# Minibinder design against a Stenotrophomonas TonB C-terminal domain

The target is a TonB C-terminal domain-containing protein from Stenotrophomonas, and the sequence used may be just one domain of it. The binding site takes in an exposed β-strand, the helix beside it, and neighbouring strands and loops. The binder is an 89-residue miniprotein with four helices and a C-terminal strand.

Target sequence: MQRIDCLQAATPSEEAEEAVQKAAYVEAIRAQVLAQWVKPYTVHRGQLCPVMIHQAPGGHVIQFKVEAPCEFEAEGMNSLERAVLASSPLPYYGFEQVFSPRIRLRFLAE

Starting design: QSLSPNSELLRFFRLFFRYLRGEMSWSEFYRRYRREYRGYYGAAGRGRGPARFSPEERRLLREEFERFRASEGPRFENRFPTFEAEIRQ

Predicted starting complex, target first:
């Protein structure tokens, strides 16, 4: 997340703009990762797997870790890691205001 | 054999870790990052993304980050709250 030097309080209009930009950021990440994900048959509808991603500015994935509990089996976890790493660099241009070096994504299989 | 001969990658990490430790603002990091790492990132601001790190560079970055995180402990997490999102597929 890019920080403004004087970040005390946002107006309601600024809060709405940030929320829209955050949603767009999440959707951009989702689209990019899912385009790379070859979901194995061991991943079933309704299973949830949280992951922690550390990234550098520019969207470069530095670290991917599956967090417990994760309902995917090892093949599912590995496939997700490959997809996230293949998606590096994650969306960054146009999202500097909402960028975070620490992102937790909860993958819900459908 | 070590990170010391790869001065551009190591300088990026040192700069990035200073930012993560709170030793420079995001604005200062961004200005220096653009200036010092042009070779990794191509033309900035023209709709192009940065260049990808190689698998070996990513491995070295991961290892250095793990050492950094171990040395920082909870200070890193306190400085950078987690961005949370759900990804339905």
């Amino acid at each position: 997340m890019q920080r403004i030097d004087c970040l005390q309080a946002a107006t309601p209009s600024e809060e709405a703009e940030e929320a829209v930009q955050k949603a767009a950021y999440v959707e951009a990440i989702r689209a990019q990762v899912l385009a790379q994900w070859v979901k194995p048959y061991t991943v079933h509808r309704g299973q949830l797997c949280p992951v922690m991603i550390h990234q550098a500015p520019g969207g470069h994935v530095i670290q991917f870790k599956v967090e417990a509990p994760c309902e995917f089996e090892a093949e599912g976890m590995n496939s997700l890691e490959r997809a996230v790493l293949a998606s590096s660099p994650l969306p960054y241009y146009g999202f500097e205001q909402v960028f975070s070096p620490r992102i937790r994504l909860r993958f819900l299989a459908e | 054999q070590s990170l010391s001969p790869n001065s551009e990658l190591l300088r990026f990490f040192r700069l990035f870790f200073r930012y993560l430790r709170g030793e420079m603002s995001w604005s200062e990091f961004y200005r220096r990052y653009r200036r010092e790492y042009r070779g990794y990132y191509g033309a900035a601001g023209r709709g192009r993304g940065p260049a990808r790190f190689s698998p070996e560079e990513r491995r070295l970055l991961r290892e250095e980050f793990e050492r950094f995180r171990a040395s920082e402990g909870p200070r890193f997490e306190n400085r950078f709250p987690t961005f949370e999102a759900e990804i339905r597929q």

Every structure here is computed, and every gain, loss or tie is an estimate rather than a measurement.

In the starting model, binder residues 83–89 pair through their backbone with target residues 102–108. The binder's helices cover a second patch, around the target's H54, P57, I62 and P101. Each trial makes a mutation in the best design so far, which is initially the starting design.

## The binder's helices and connecting loops

If the binder undergoes Y19H, its complex with the target is predicted to form less readily. Y19, in helix 1, has no stable target contact, and the histidine variant cannot be placed with confidence. The contacts do not explain the loss.

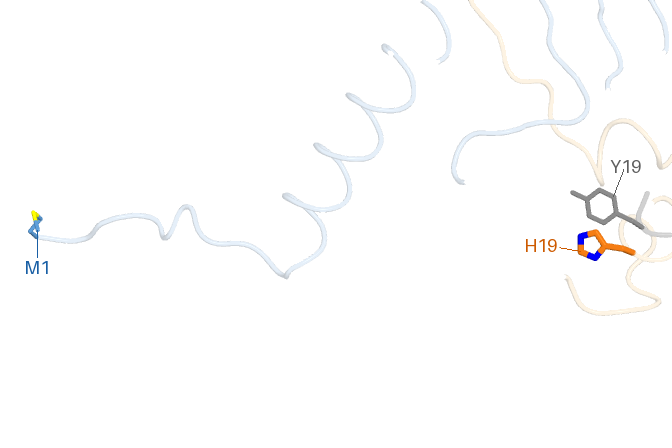
Y19H and the target's M1, with the old side chain in gray, the new one in orange and target residues in blue. These views use one predicted model apiece and draw its polar contacts as dashes; the text goes by what most predictions agree on, which may be fewer bonds.

The R62Y variant is built from the starting design and is predicted to be neither a stronger nor a weaker binder. In helix 3, arginine only grazes the target's I62, whereas tyrosine rests against its Q63. The binder's R58 also reaches the target's L85, but these additions bring no clear benefit and the mutation is not kept.

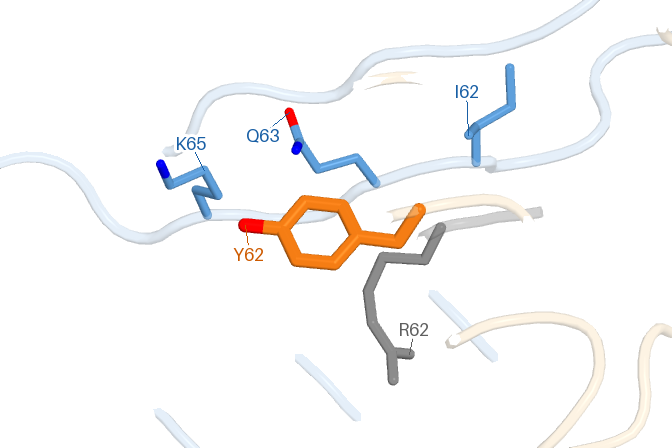
R62Y beside the target's I62, Q63 and K65.

For P81R, predicted binding is weaker than that of the best design so far. P81 lies in the loop before the binder's strand, only brushing the target's S100 and R102. The variant has no reliable pose. Arginine may cost the loop its stiffness, or put positive charge too near the target's R102.

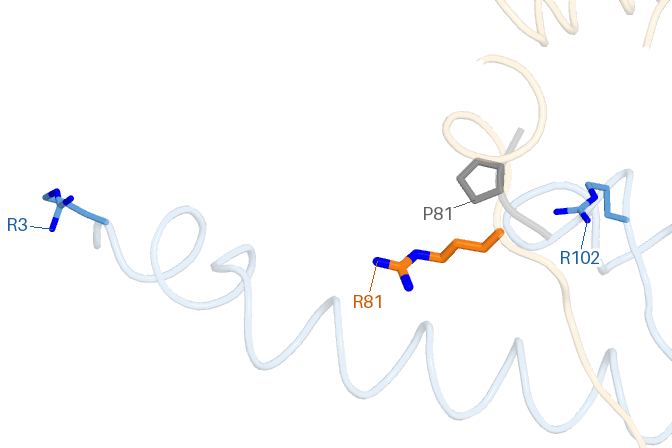
P81R with the target's R3 and R102.

With F53Y, the complex is expected to form less readily. The binder's loop residue F53 lies against the target's H60, and the tyrosine variant's placement is uncertain. There may be no room or polar partner for the added hydroxyl.

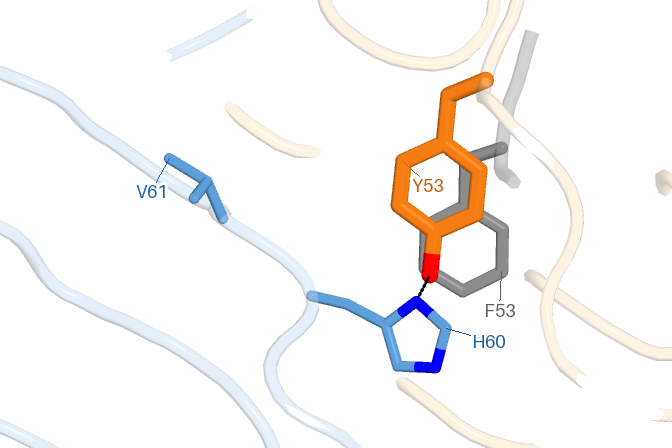
F53Y near the target's H60 and V61.

F16M, also made in the starting design, gives a weaker binder in the prediction. From helix 1, F16 covers the target's nonpolar A56, P57 and I62. No dependable pose emerges with methionine, whose flexible chain may fill this patch less well than a ring.

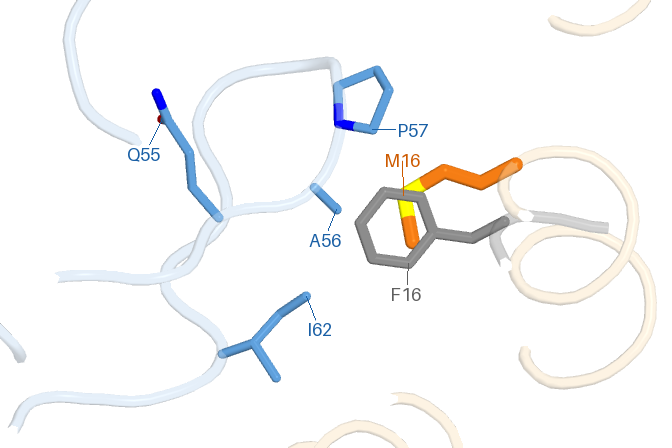
F16M with the target's Q55, A56, P57 and I62.

## Around the target's R102 and R104

The F80H variant's predicted binding is far stronger than that of the starting design, and it becomes the best design so far. Like phenylalanine, histidine at this loop position sits against the target's P101 and R102, with a backbone hydrogen bond to R102.

The differences appear elsewhere. The binder's W26 and Y30 now meet the target's E96, and W26 hydrogen-bonds to its backbone. Meanwhile the binder's A85 leaves the target's V26, and its R88 and Q89 lose hydrogen bonds to the target's R30 and K39, respectively. The smaller, more polar ring may let helix 2 settle closer, though the local contacts do not account for the gain.

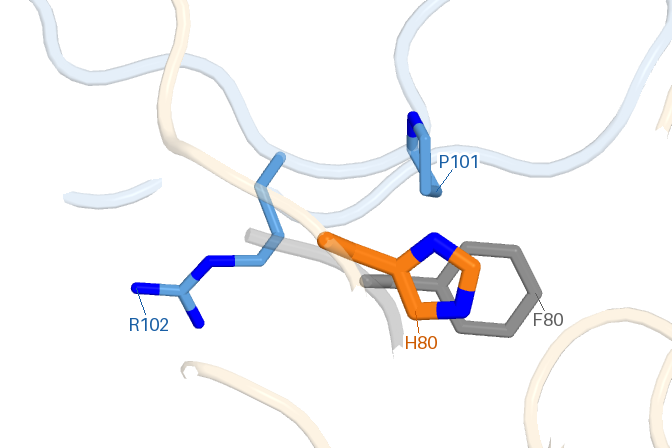
F80H against the target's P101 and R102.

If this new design undergoes R69K, the complex is predicted to form less readily. R69, in helix 3, sits near the like-charged target R102, while lysine hydrogen-bonds to the target's Q63. That looks favorable, and some contacts are gained elsewhere, but the binder's Q89 loses hydrogen bonds to the target's W37, K39 and E110. Loosening that end of the strand may outweigh the gains.

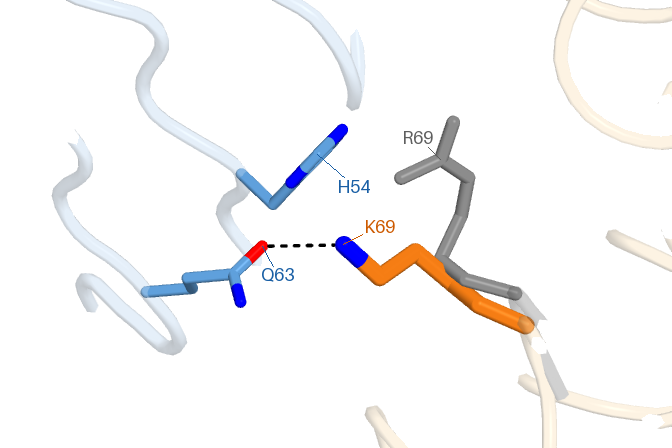
R69K with the target's H54 and Q63.

E84Q, built from the F80H design, is modelled as neither stronger nor weaker and is set aside. On the binder's strand, glutamate forms a salt bridge with the target's R104. Glutamine gives that up but lies along both R104 and R106, which suggests the charge is dispensable.

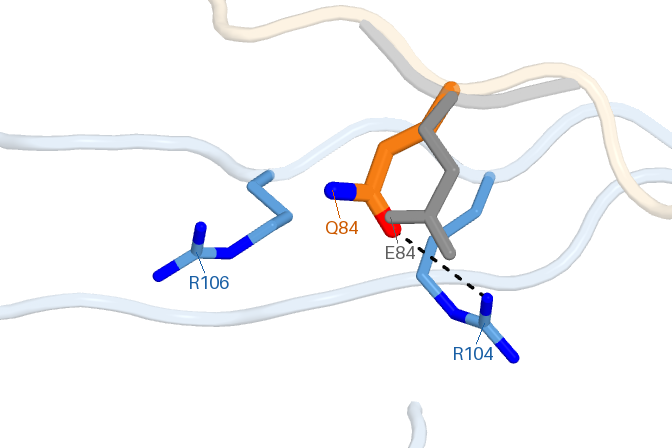
E84Q beside the target's R104 and R106.

## Side-chain packing along the helices and strand

For F65S, computed binding is far weaker than that of the best design so far. From helix 3, F65 spans the target's H54, I62 and Q63. The serine variant cannot be positioned reliably, and so small and polar a side chain probably leaves that surface uncovered.

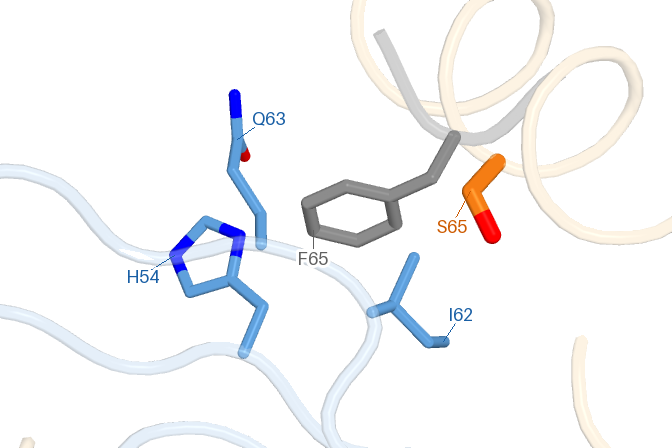
F65S with the target's H54, I62 and Q63.

With I87F, the complex is expected to form less readily. I87 points from the binder's strand into a groove lined by the target's R30, V33, L34, L105 and F107. Phenylalanine preserves the backbone pairing and reaches the target's I29, but loses V33 and L34. The binder's Q89 also loses its hydrogen bond to the target's W37. A branched aliphatic side chain seems to fit this groove better than a flat ring.

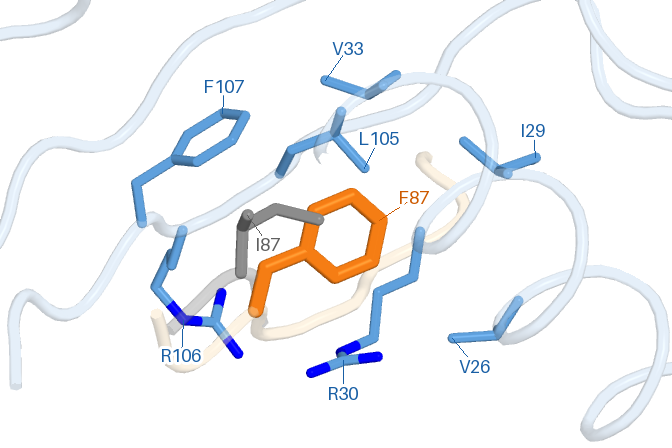
I87F among the target's V26, I29, R30, V33, L105, R106 and F107.

The F65L variant, made from the F80H design, is predicted to be a much weaker binder. Leucine retains the target's H54 but misses I62 and Q63. Despite some gains elsewhere, the binder's F16, W26 and H80 also lose contact with the target's I62, E96 and R102, respectively. Hydrophobicity alone appears insufficient without the ring's breadth.

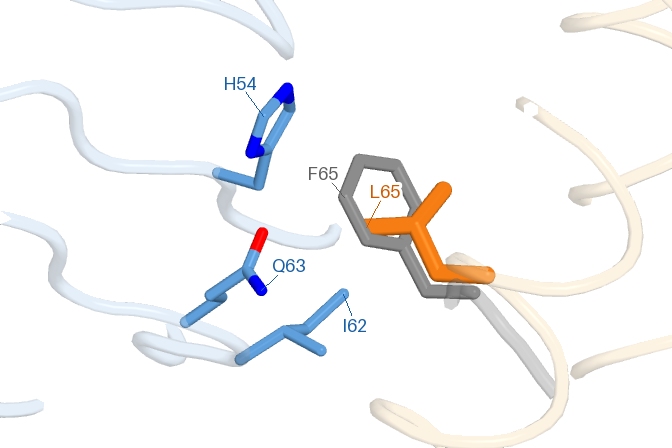
F65L facing the target's H54, I62 and Q63.

L20S has far weaker predicted binding than the best design so far. In helix 1, L20 rests on the target's P101, while serine makes no lasting contact. The binder's R69 is no longer near the target's R102, but any relief of repulsion does not compensate. Proline's nonpolar ring probably needs a hydrophobic partner.

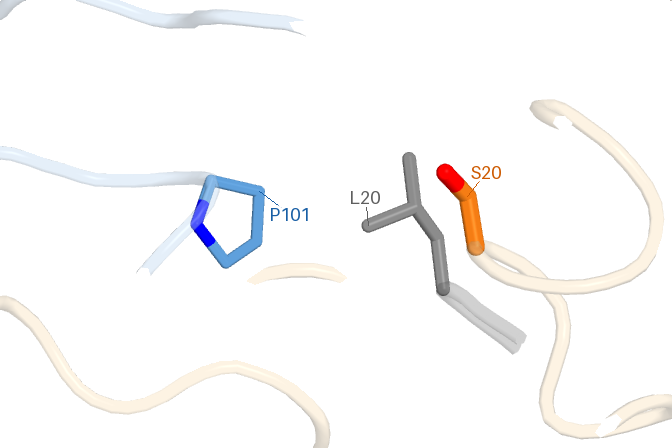
L20S and the target's P101.

If the binder undergoes F65G, the complex is predicted to form much less readily. Glycine removes the side chain that covers the target's H54, I62 and Q63, and may also destabilize helix 3. The pose is uncertain, but the result agrees with serine and leucine in suggesting that a large ring is needed.

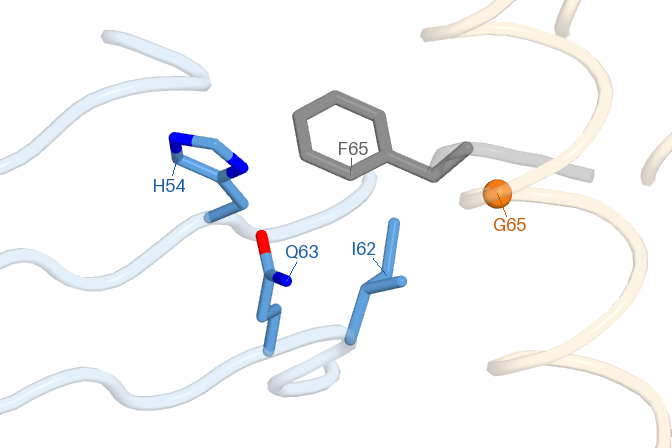
F65G with the target's H54, I62 and Q63.

Q89M, built from the F80H design, is the weaker binder in the model. At the binder's C-terminus, glutamine touches the target's L34 and W37 and hydrogen-bonds to the backbone of W37, while its own backbone bonds to K39. Methionine keeps the strand pairing and adds the target's V33 and F107, but loses the bonds to W37 and K39. The binder's W26 also releases the target's E96. The extra nonpolar contact apparently does not repay these losses.

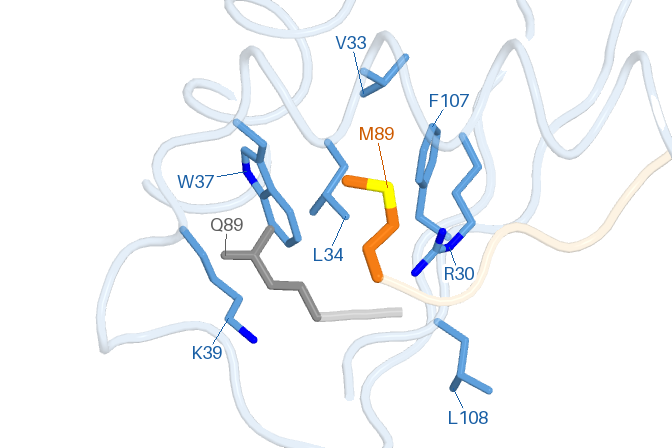
Q89M among the target's R30, V33, L34, W37, K39, F107 and L108.

F16M is assessed again, now alongside F80H, and its predicted binding is weaker than that of the best design so far. This time the pose is interpretable: methionine keeps the target's A56 and P57 but not I62, and the binder's Q89 loses its hydrogen bond to the target's W37. This supports the inference that the ring fills the patch better.

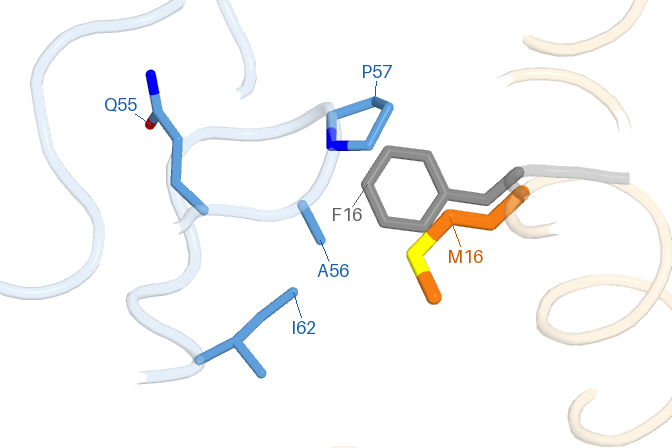
F16M in the F80H design, with the target's Q55, A56, P57 and I62.

## The binder's loops and outer strand face

With T82P, the complex is predicted to form more readily, and F80H/T82P becomes the best design so far. Just before the binder's strand, threonine hydrogen-bonds to the target's R102 and touches I103 and R104. Proline gives up that bond but nestles against the target's M52, R102, I103 and R104.

The binder's Y19 and A85 gain contact with the target's P101 and R30, respectively. Its E77 loses a salt bridge to the target's R102, and its Q89 leaves the target's L34. Proline may help both by adding nonpolar contact and by holding the loop in a shape ready for strand pairing.

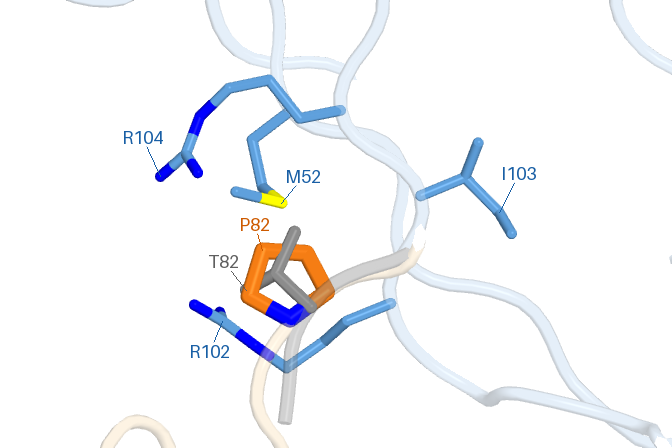
T82P against the target's M52, R102, I103 and R104.

The A43G variant, built from F80H/T82P, is computed to be neither stronger nor weaker and is not kept. Neither residue at this loop position holds a target contact. The binder's Q89 regains the target's L34, with no evident benefit.

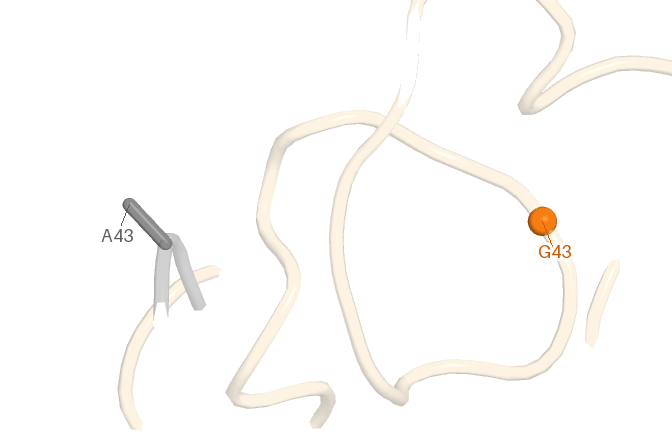
A43G, with the old binder laid onto the new pose and no target residue close enough to draw.

For E86R, predicted binding is on par with that of the best design so far, which stays unchanged. On the binder's strand, glutamate forms a salt bridge with the target's R106, while arginine merely skims the target's R30 and R106. Tolerance of a charge reversal suggests that this bridge contributes little.

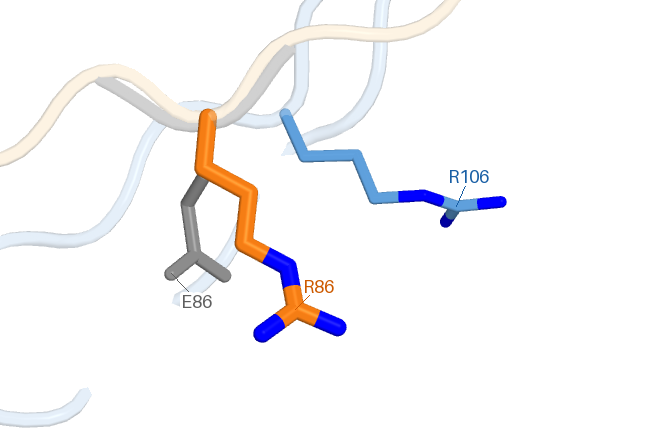
E86R next to the target's R106.

## What this target wants from a binder

The best design overall is F80H/T82P. It is predicted to bind far more strongly than the starting design, with a confidently modelled interface.

Final design: QSLSPNSELLRFFRLFFRYLRGEMSWSEFYRRYRREYRGYYGAAGRGRGPARFSPEERRLLREEFERFRASEGPRFENRHPPFEAEIRQ

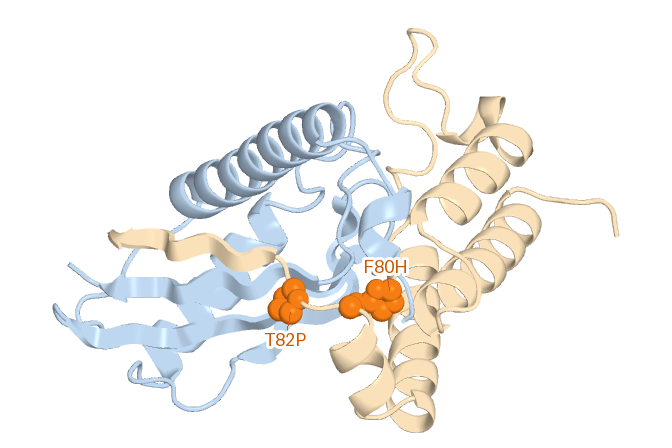
The whole final complex, with the target in pale blue, the binder in pale orange and the side chains that differ from the start as orange spheres.

The predictions favor a binder strand paired with the target's R102–E110 segment. Along it, they prefer isoleucine at 87 for the groove by the target's V33 and L105, and glutamine at 89 for hydrogen bonding near the target's W37 and K39. The binder's F83, never varied, lies against the target's K22, Y25 and V26. Leading into the strand, histidine at 80 and prolines at 81 and 82 are favored.

On the second patch, the predictions favor phenylalanine at binder positions 65, 16 and 53, covering the target's H54/I62/Q63, A56/P57 and H60, respectively. They also favor leucine at 20 against the target's P101, and keeping the binder's Y19 and R69. The binder's W26 and Y30 extend the interface to the target's E96, though neither is tested directly.

The changes most clearly to avoid are shrinking binder residue 65 and putting a small polar residue at 20. An aromatic ring at 87 and methionine at 16 or 89 are also disfavored. Binder positions 43, 62, 84 and 86 tolerate the mutations tried, so predicted binding appears to depend more on close nonpolar fit and backbone hydrogen bonds than on the individual salt bridges at 84 and 86.